The target was a CheY-like receiver domain-containing protein from Deinococcus.

Target sequence: MINLTNVALHDVLLVEDSLADVVLMQEAVQESMPHTRLSVAGHGVDALRFLRREASFEDAPRPDLILLDLNMPLKGGLEVLSDLRDDPELRSIPVLVLSTSDRREDVERAYDLGANTYLVKPRDLPGFFALMQQMNDYWFRSARLPQGNKW

Starting minibinder: QKVYFPVDIEEFTDALWQILLYRYEKKGLTEEEKEKKYEKFEKAVEYVKNNSVVELLEIFDRFLR

Predicted starting complex, target first:
């Protein structure tokens, strides 16, 4: 790996409390999302501190995208969604929800609170690879983002 | 060792093995070679004390090399 020639062009924040899912996601991002730096927050409280650059997160990069697990201890994903929507400094960052649920009411609630996409969480590493490749293709190759990406 | 958040060690260990298996397949290991790697990995994990995530990550790094 040539780190000096492979400068990250994209910042992603993963908000996820499952260590297993974090390591699977880290591997999938490394494989399927080139030029992407992944930051991790283990629960919603730290996610908001990260995004607001509070406490130990003073130097945190502003993410271009947020991957948000809904099922977390302390502050749940729906509460984080609501707080982001209500914060004029943060509400422009796209939020992609990850959840094990495919129930219509769960999907609808997330979108009502400002989610830009609802993704059903994969069950294994090949599933994470496929999902991250699709995300990279859409969000970093096709979509225009409100901030962060330099051409 | 005092752990405040329980980690699902079986789930975490399985995730680490999935990553190793992917890397071994990418390197072209045969099914027999992968089975031998799995047997060694399981034995190393068996000796991890107190569900130590740090020790599991050290094992993982050793098996990546």
């Amino acid at each position: 790996m040539i780190n000096l020639t492979n400068v990250a062009l994209h910042d992603v924040l993963l908000v996820e409390d499952s260590l297993a899912d974090v390591v699977l996601m880290q591997e999938a991002v490394q494989e399927s999302m080139p030029h992407t730096r992944l930051s991790v927050a283990g629960h919603g409280v730290d996610a908001l501190r990260f995004l607001r650059r509070e406490a130990s997160f003073e130097d945190a990069p502003r993410p271009d995208l947020i991957l948000l697990d809904l099922n977390m201890p302390l502050k749940g994903g729906l509460e984080v969604l609501s707080d982001l929507r209500d914060d004029p400094e943060l509400r422009s960052i796209p939020v992609l929800v990850l959840s094990t649920s495919d129930r219509r009411e769960d999907v609808e609630r997330a979108y009502d609170l400002g989610a830009n996409t609802y993704l059903v969480k994969p069950r294994d590493l090949p599933g994470f690879f496929a999902l991250m490749q699709q995300m990279n293709d859409y969000w970093f190759r096709s979509a225009r983002l409100p901030q962060g990406n330099k051409w | 060792q005092k752990v405040y958040f329980p980690v699902d060690i079986e789930e975490f260990t399985d995730a680490l093995w999935q990553i190793l298996l992917y890397r071994y397949e990418k390197k072209g290991l045969t099914e027999e070679e992968k089975e031998k790697k799995y047997e060694k990995f399981e034995k190393a994990v068996e000796y991890v004390k107190n569900n130590s995530v740090v020790e599991l990550l050290e094992i993982f790094d050793r098996f990546l090399r």

All structures and binding effects here were computed, so experiments might show something different.

The first candidate combined E11Q, A15N, I19V and Y22N in the binder's first helix. Glu11 had touched target Ala20, near the like-charged Asp21; Ala15 had met target Ala20 and Leu24, and Ile19 target Val23 and Glu27. Tyr22 had hydrogen-bonded to target Glu31 and rested against Leu125 and Phe129. With these changes in the sequence, predicted affinity was far lower, and the start remained the working design. No reliable pose emerged. Asparagines probably suited these largely nonpolar contacts poorly, though no single change could be blamed.

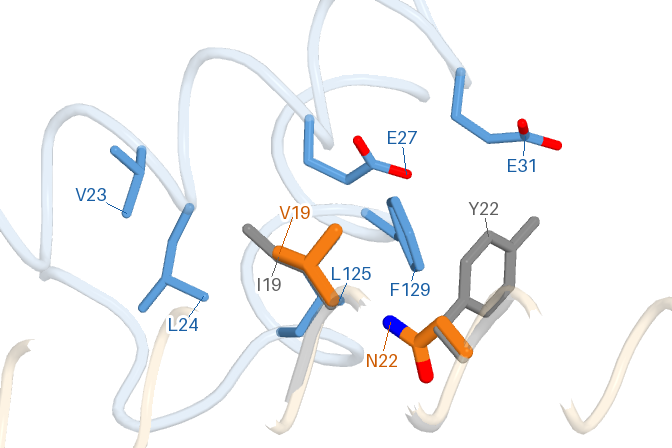
I19V and Y22N laid onto the earlier pose near target Val23, Glu27, Glu31 and Phe129, with old side chains gray, new ones orange and target residues blue. Only one of the repeated predictions is pictured each time, with dashes for its possible hydrogen bonds; only those that persist from model to model count as bonds in the text.

Next came A15I, Q18L, R23N and K26H. Binder Ala15 had faced target Ala20 and Leu24, Gln18 had hydrogen-bonded to the backbone of target Leu125, and Arg23 and Lys26 had formed salt bridges with target Glu27 and Glu31, respectively. This variant was predicted to bind far less tightly than the working design. It could not be placed with confidence; lost polar pairings or crowding at position 15 may have been responsible.

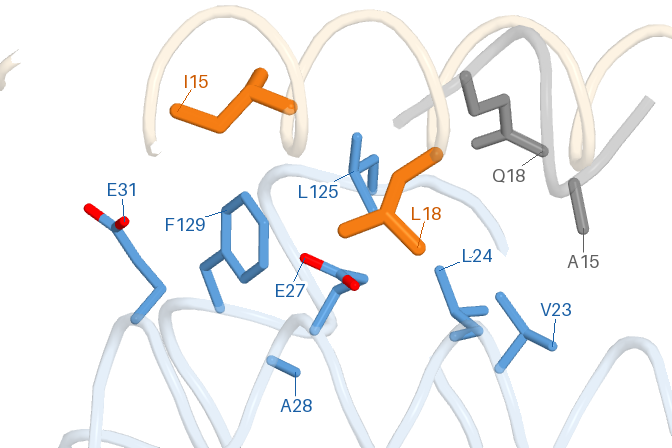
Q18L and A15I, with target Val23, Leu24, Glu27 and Leu125.

P6S changed a binder loop proline that had no steady contact with the target. The variant gained predicted affinity and became the working design. Ser6 made backbone-to-backbone hydrogen bonds with target Asp17 and Leu19, and its side chain also bonded to Asp17. Nearby, binder Tyr4 picked up target His43, and Phe5 settled against target Asp17 and Leu19. Proline lacks a backbone NH and restricts the chain, so replacing it probably let the loop pair with the target's backbone.

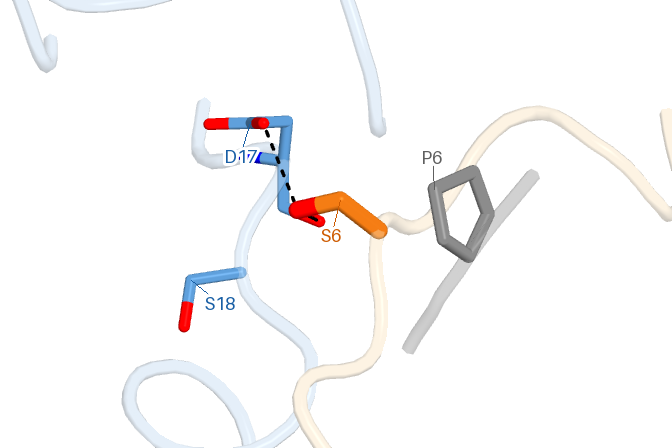
P6S beside target Asp17 and Ser18, with the old binder laid onto the new pose.

F5L, F12Y, Q18F and Y22D were tried together. Binder Phe5 had lain against target Asp17, Leu19, Val22, Val40 and Gly42, and Phe12 against target Leu19, Ala20 and Val23. Gln18 had met target Asp124 and Leu125, and Tyr22 target Glu31, Leu125 and Phe129. Once these changes were in, computed affinity was far lower. No dependable pose was found. Possible causes included the loss of Gln18's hydrogen bond and a new negative charge near target Glu31.

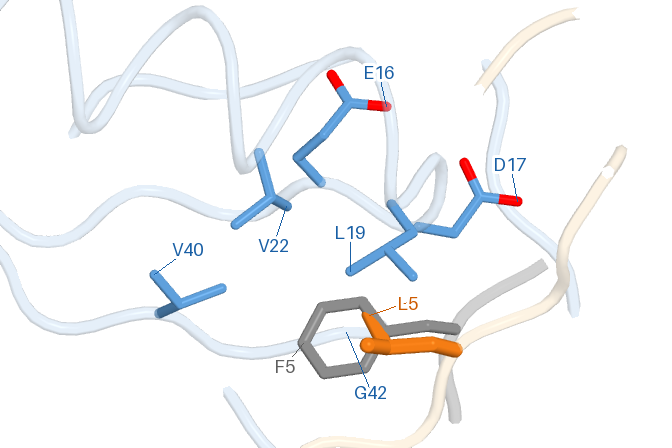
F5L among target Asp17, Leu19, Val22, Val40 and Gly42.

Another candidate carried Y4K, F5Y, I19V and F60Y. Binder Tyr4 had touched target His43, Phe5 the patch around target Val22 and Val40, and Ile19 target Val23, Leu24 and Glu27; Phe60 had no steady contact. It was predicted to bind less tightly than the working design. Lys4 only grazed the target, Tyr5 kept the old contacts, and Val19 touched target Glu27 and Leu125. Binder Leu16 and Tyr60 reached target Val23, and Tyr60 hydrogen-bonded to target Gln26. Thinner packing at positions 4 and 19, or a hydroxyl in a mostly nonpolar patch, may have outweighed those additions.

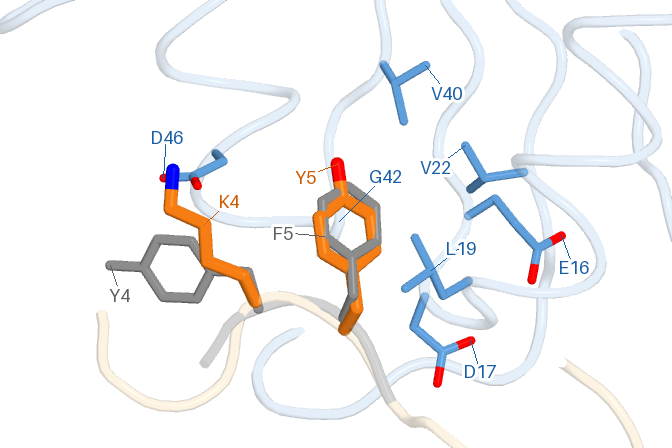
F5Y and Y4K, with target Leu19, Val22, Val40, Gly42 and Asp46.

S6K replaced the serine that bonded to target Asp17 and Leu19. The variant roughly kept the working design's predicted affinity and was not adopted. Lys6 retained the backbone hydrogen bonds and leaned on target Asp17 without the hydroxyl's bonds. This suggested that the earlier gain had come mainly from the backbone.

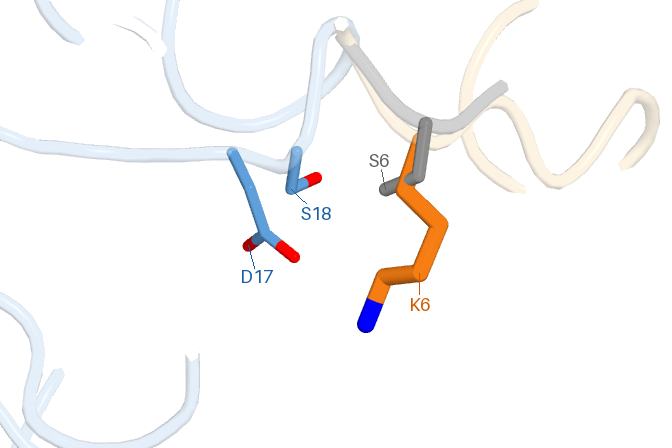
S6K next to target Asp17 and Ser18.

A15W changed the alanine facing target Ala20 and Leu24. With tryptophan there, predicted affinity was far lower. The complex had no reliable pose. The helices probably approached too closely here to admit an indole ring where a methyl group had fitted.

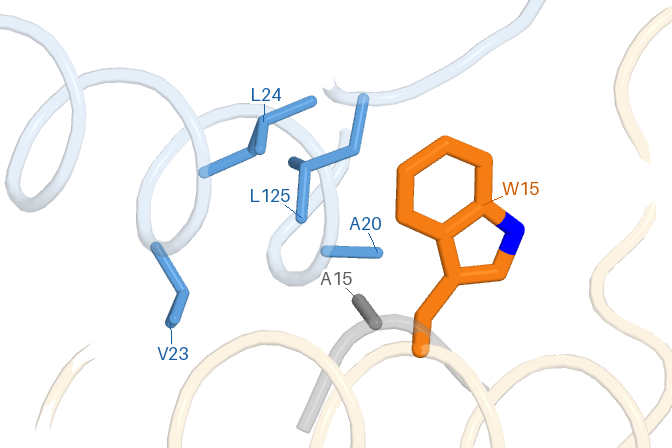
A15W, with target Ala20, Val23, Leu24 and Leu125.

Q1N, Y4L, V7D and A15S followed. Binder Gln1 had no steady contact, Tyr4 had touched target His43, Val7 target Leu19, and Ala15 target Ala20 and Leu24. This candidate was modelled as binding far less tightly than the working design. Its placement was uncertain. A carboxylate against target Leu19 was a plausible cost, but V7D was not tested alone.

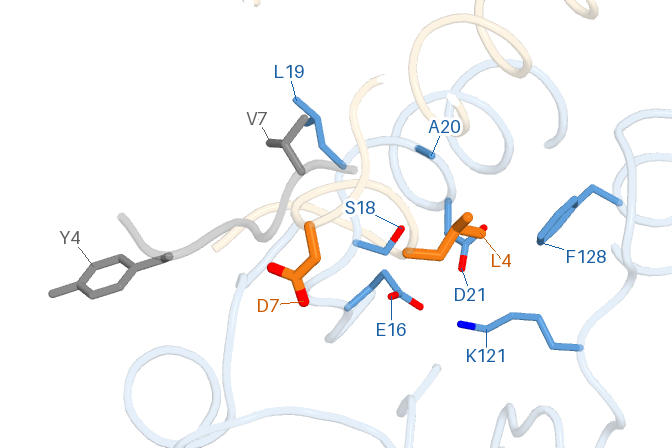
Y4L and V7D laid onto the earlier pose, with target Glu16, Ser18, Leu19, Ala20 and Asp21.

F12I changed the ring resting on target Leu19, Ala20 and Val23. The variant lost a great deal of predicted affinity. Ile12 still met target Leu19 and Ala20 but no longer Val23. Binder Tyr4 also lost target His43, and Ser6 lost its side-chain bonds to target Asp17. Isoleucine, which branches close to the backbone, perhaps had the wrong shape to span the patch and shifted the loop as well.

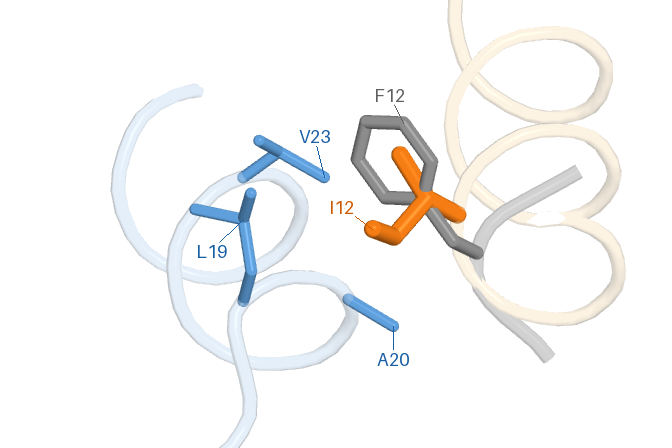
F12I against target Leu19, Ala20 and Val23.

F12L was then paired with Y22H. Binder Phe12 had covered target Leu19, Ala20 and Val23, while Tyr22 had bonded to target Glu31 and touched Leu125 and Phe129. Once both changes were in, predicted affinity was higher, and this became the working design. Leu12 kept all of the phenylalanine's partners, including the target Val23 that isoleucine had missed. His22 stayed against target Leu125 and Phe129 without the Glu31 bond, which was apparently dispensable. Binder Tyr4 lost its packing against target His43, as did Val53 against target Leu19. The contacts did not explain the gain, and neither change could be credited alone.

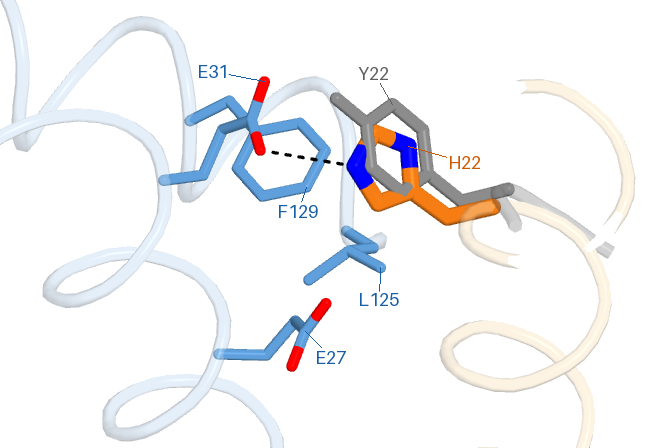
Y22H, with target Glu27, Glu31, Leu125 and Phe129.

L16N changed a leucine that only brushed target Val23. The variant was predicted to bind less tightly than the working design. Asn16 brushed the same residue, so the contacts offered no explanation. Asparagine's polarity or its weaker tendency to form a helix may have mattered.

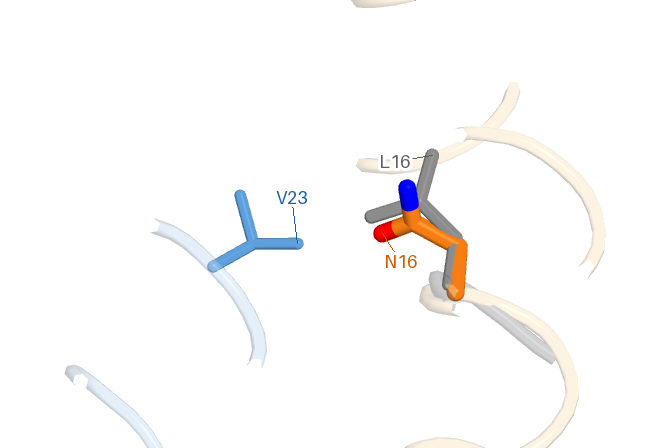
L16N beside target Val23.

L21R and D61E changed residues in the binder's first and third helices, neither in steady contact with the target. The variant kept about the same computed affinity and was not carried forward. Both new side chains stayed off the interface, which probably accounted for the tolerance. Added packing of binder Ile19 against target Leu24, and of Arg23 against target Glu27, brought no evident benefit.

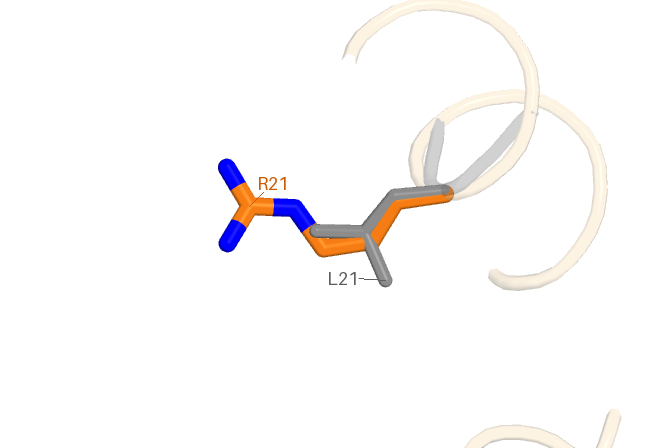
L21R, with no target residue close enough to be drawn.

A15V returned to the alanine against target Ala20 and Leu24. With valine in place, predicted affinity was lower. Val15 touched the same partners, while binder Glu11 now sat near the like-charged target Asp21. Taken with the tryptophan result, this suggested a tight space where even modest extra bulk carried a cost.

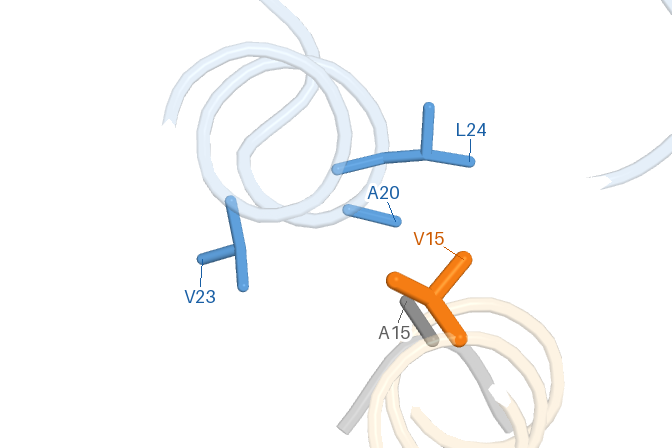
A15V against target Ala20, Val23 and Leu24.

S6Y changed the loop serine hydrogen-bonded to target Asp17 and Leu19. This variant was expected to bind about as tightly as the working design, and serine stayed. Tyr6 kept the backbone bonds and lay against target Asp17, and binder Tyr4 regained target His43. Similar results for serine, lysine and tyrosine again pointed to the backbone as the useful part.

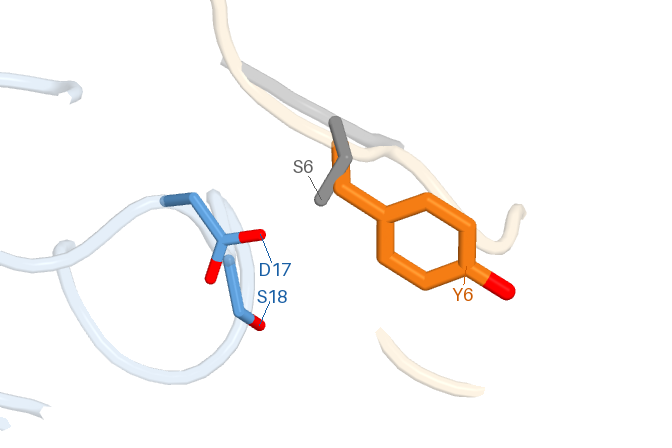
S6Y next to target Asp17 and Ser18.

L12S and H22I came together. Binder Leu12 had covered target Leu19, Ala20 and Val23, and His22 had met target Leu125 and Phe129. The variant lost much of its predicted affinity. No trustworthy pose remained. Serine was probably too small and polar for its patch, though losing the ring at position 22 could also have contributed.

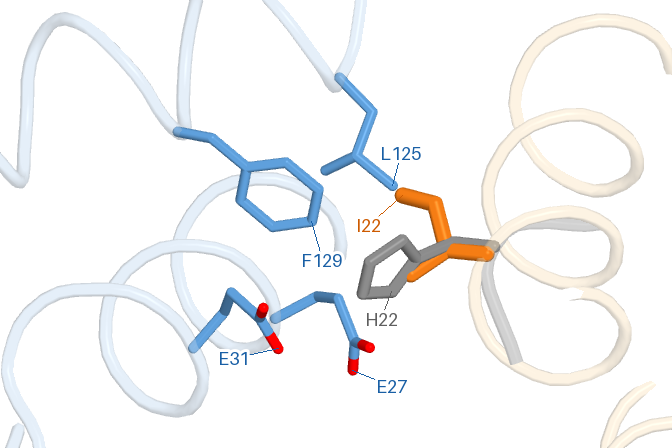
H22I laid onto the earlier pose near target Glu27, Glu31, Leu125 and Phe129.

In the candidate with Q1S and I19V, the original Gln1 had grazed target Ser56, and Ile19 had touched target Val23 and Glu27. With both changes made, computed affinity was essentially unchanged, and the working design stood. Ser1 had no steady contact, Val19 kept only target Glu27, and binder His22 reached that glutamate too. Valine seemed tolerable here, so I19V alone was unlikely to explain the losses in earlier candidates containing it.

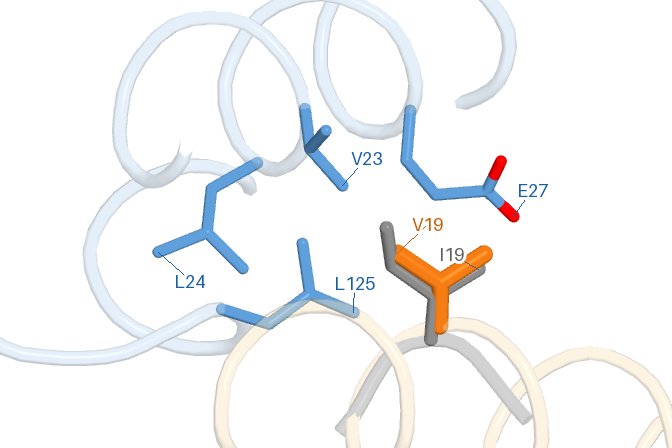
I19V, with target Val23, Leu24, Glu27 and Leu125.

K2L, Y4D, Y47K and L57M were combined next. Binder Tyr4 had lightly touched target Gly42 and His43, while Lys2, Tyr47 and Leu57 had no steady contacts. The variant was predicted to bind more tightly and became the working design. Leu2 now rested on target Leu19, Asp4 sat near the like-charged target Asp46, and Lys47 and Met57 stayed off the interface. Extra nonpolar cover for target Leu19 may have outweighed the charge repulsion, but the changes were not separated.

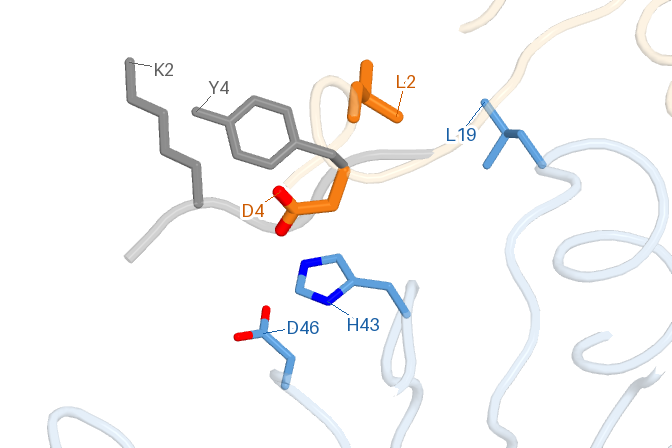
Y4D and K2L, with target Leu19, His43 and Asp46.

L16R changed a leucine that by now lay against target Val23. The variant lost predicted affinity and was set aside. Arg16 still touched that valine. Since arginine suits helices well, its result and asparagine's together suggested a preference for a nonpolar side chain here.

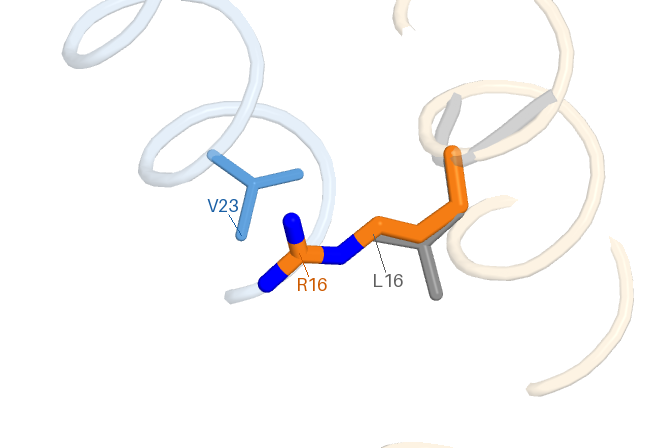
L16R beside target Val23.

The best design overall carried K2L, Y4D, P6S, F12L, Y22H, Y47K and L57M. It was predicted to bind far better than the start, with a confidently modelled interface.

Final sequence: QLVDFSVDIEELTDALWQILLHRYEKKGLTEEEKEKKYEKFEKAVEKVKNNSVVELMEIFDRFLR

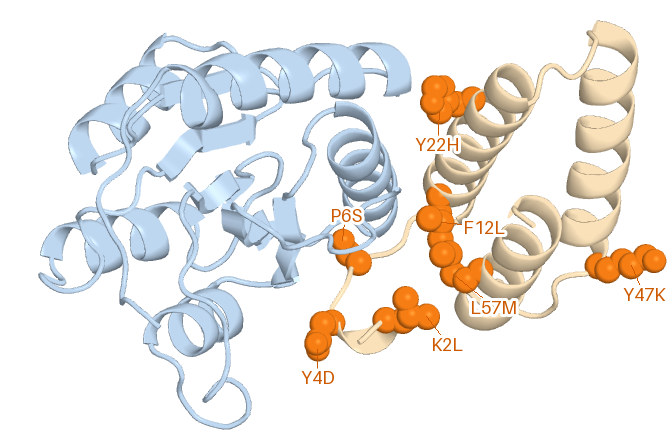
The final complex, with the target pale blue, the binder pale orange and side chains that differ from the start as orange spheres.

The predictions favored a binder that covered the target's nonpolar surface around Leu19, Ala20, Val23 and Leu24 with a loop and a helix. In the binder's loop, Phe5 lay against target Leu19, Val22 and Val40, with Leu2 and Val7 also enclosing Leu19. Position 6 appeared to need a backbone free to hydrogen-bond with target Asp17 and Leu19, which serine, lysine and tyrosine all supplied. Along the binder's helix, the predictions favored leucine at 12, a small alanine at 15 and nonpolar leucine at 16, with isoleucine or valine at 19. Position 22 held a ring against target Leu125 and Phe129, histidine in the best design. Binder Gln18 kept its bond to the backbone of target Leu125, and Arg23 and Lys26 their salt bridges to target Glu27 and Glu31, although none was tested alone.

The predictions disfavored proline at binder position 6, isoleucine at 12, extra bulk at 15 and polar or charged residues at 16. Less certainly, because the evidence came from combined changes, they also disfavored aspartate at 7, serine at 12 and removal of the ring at 22.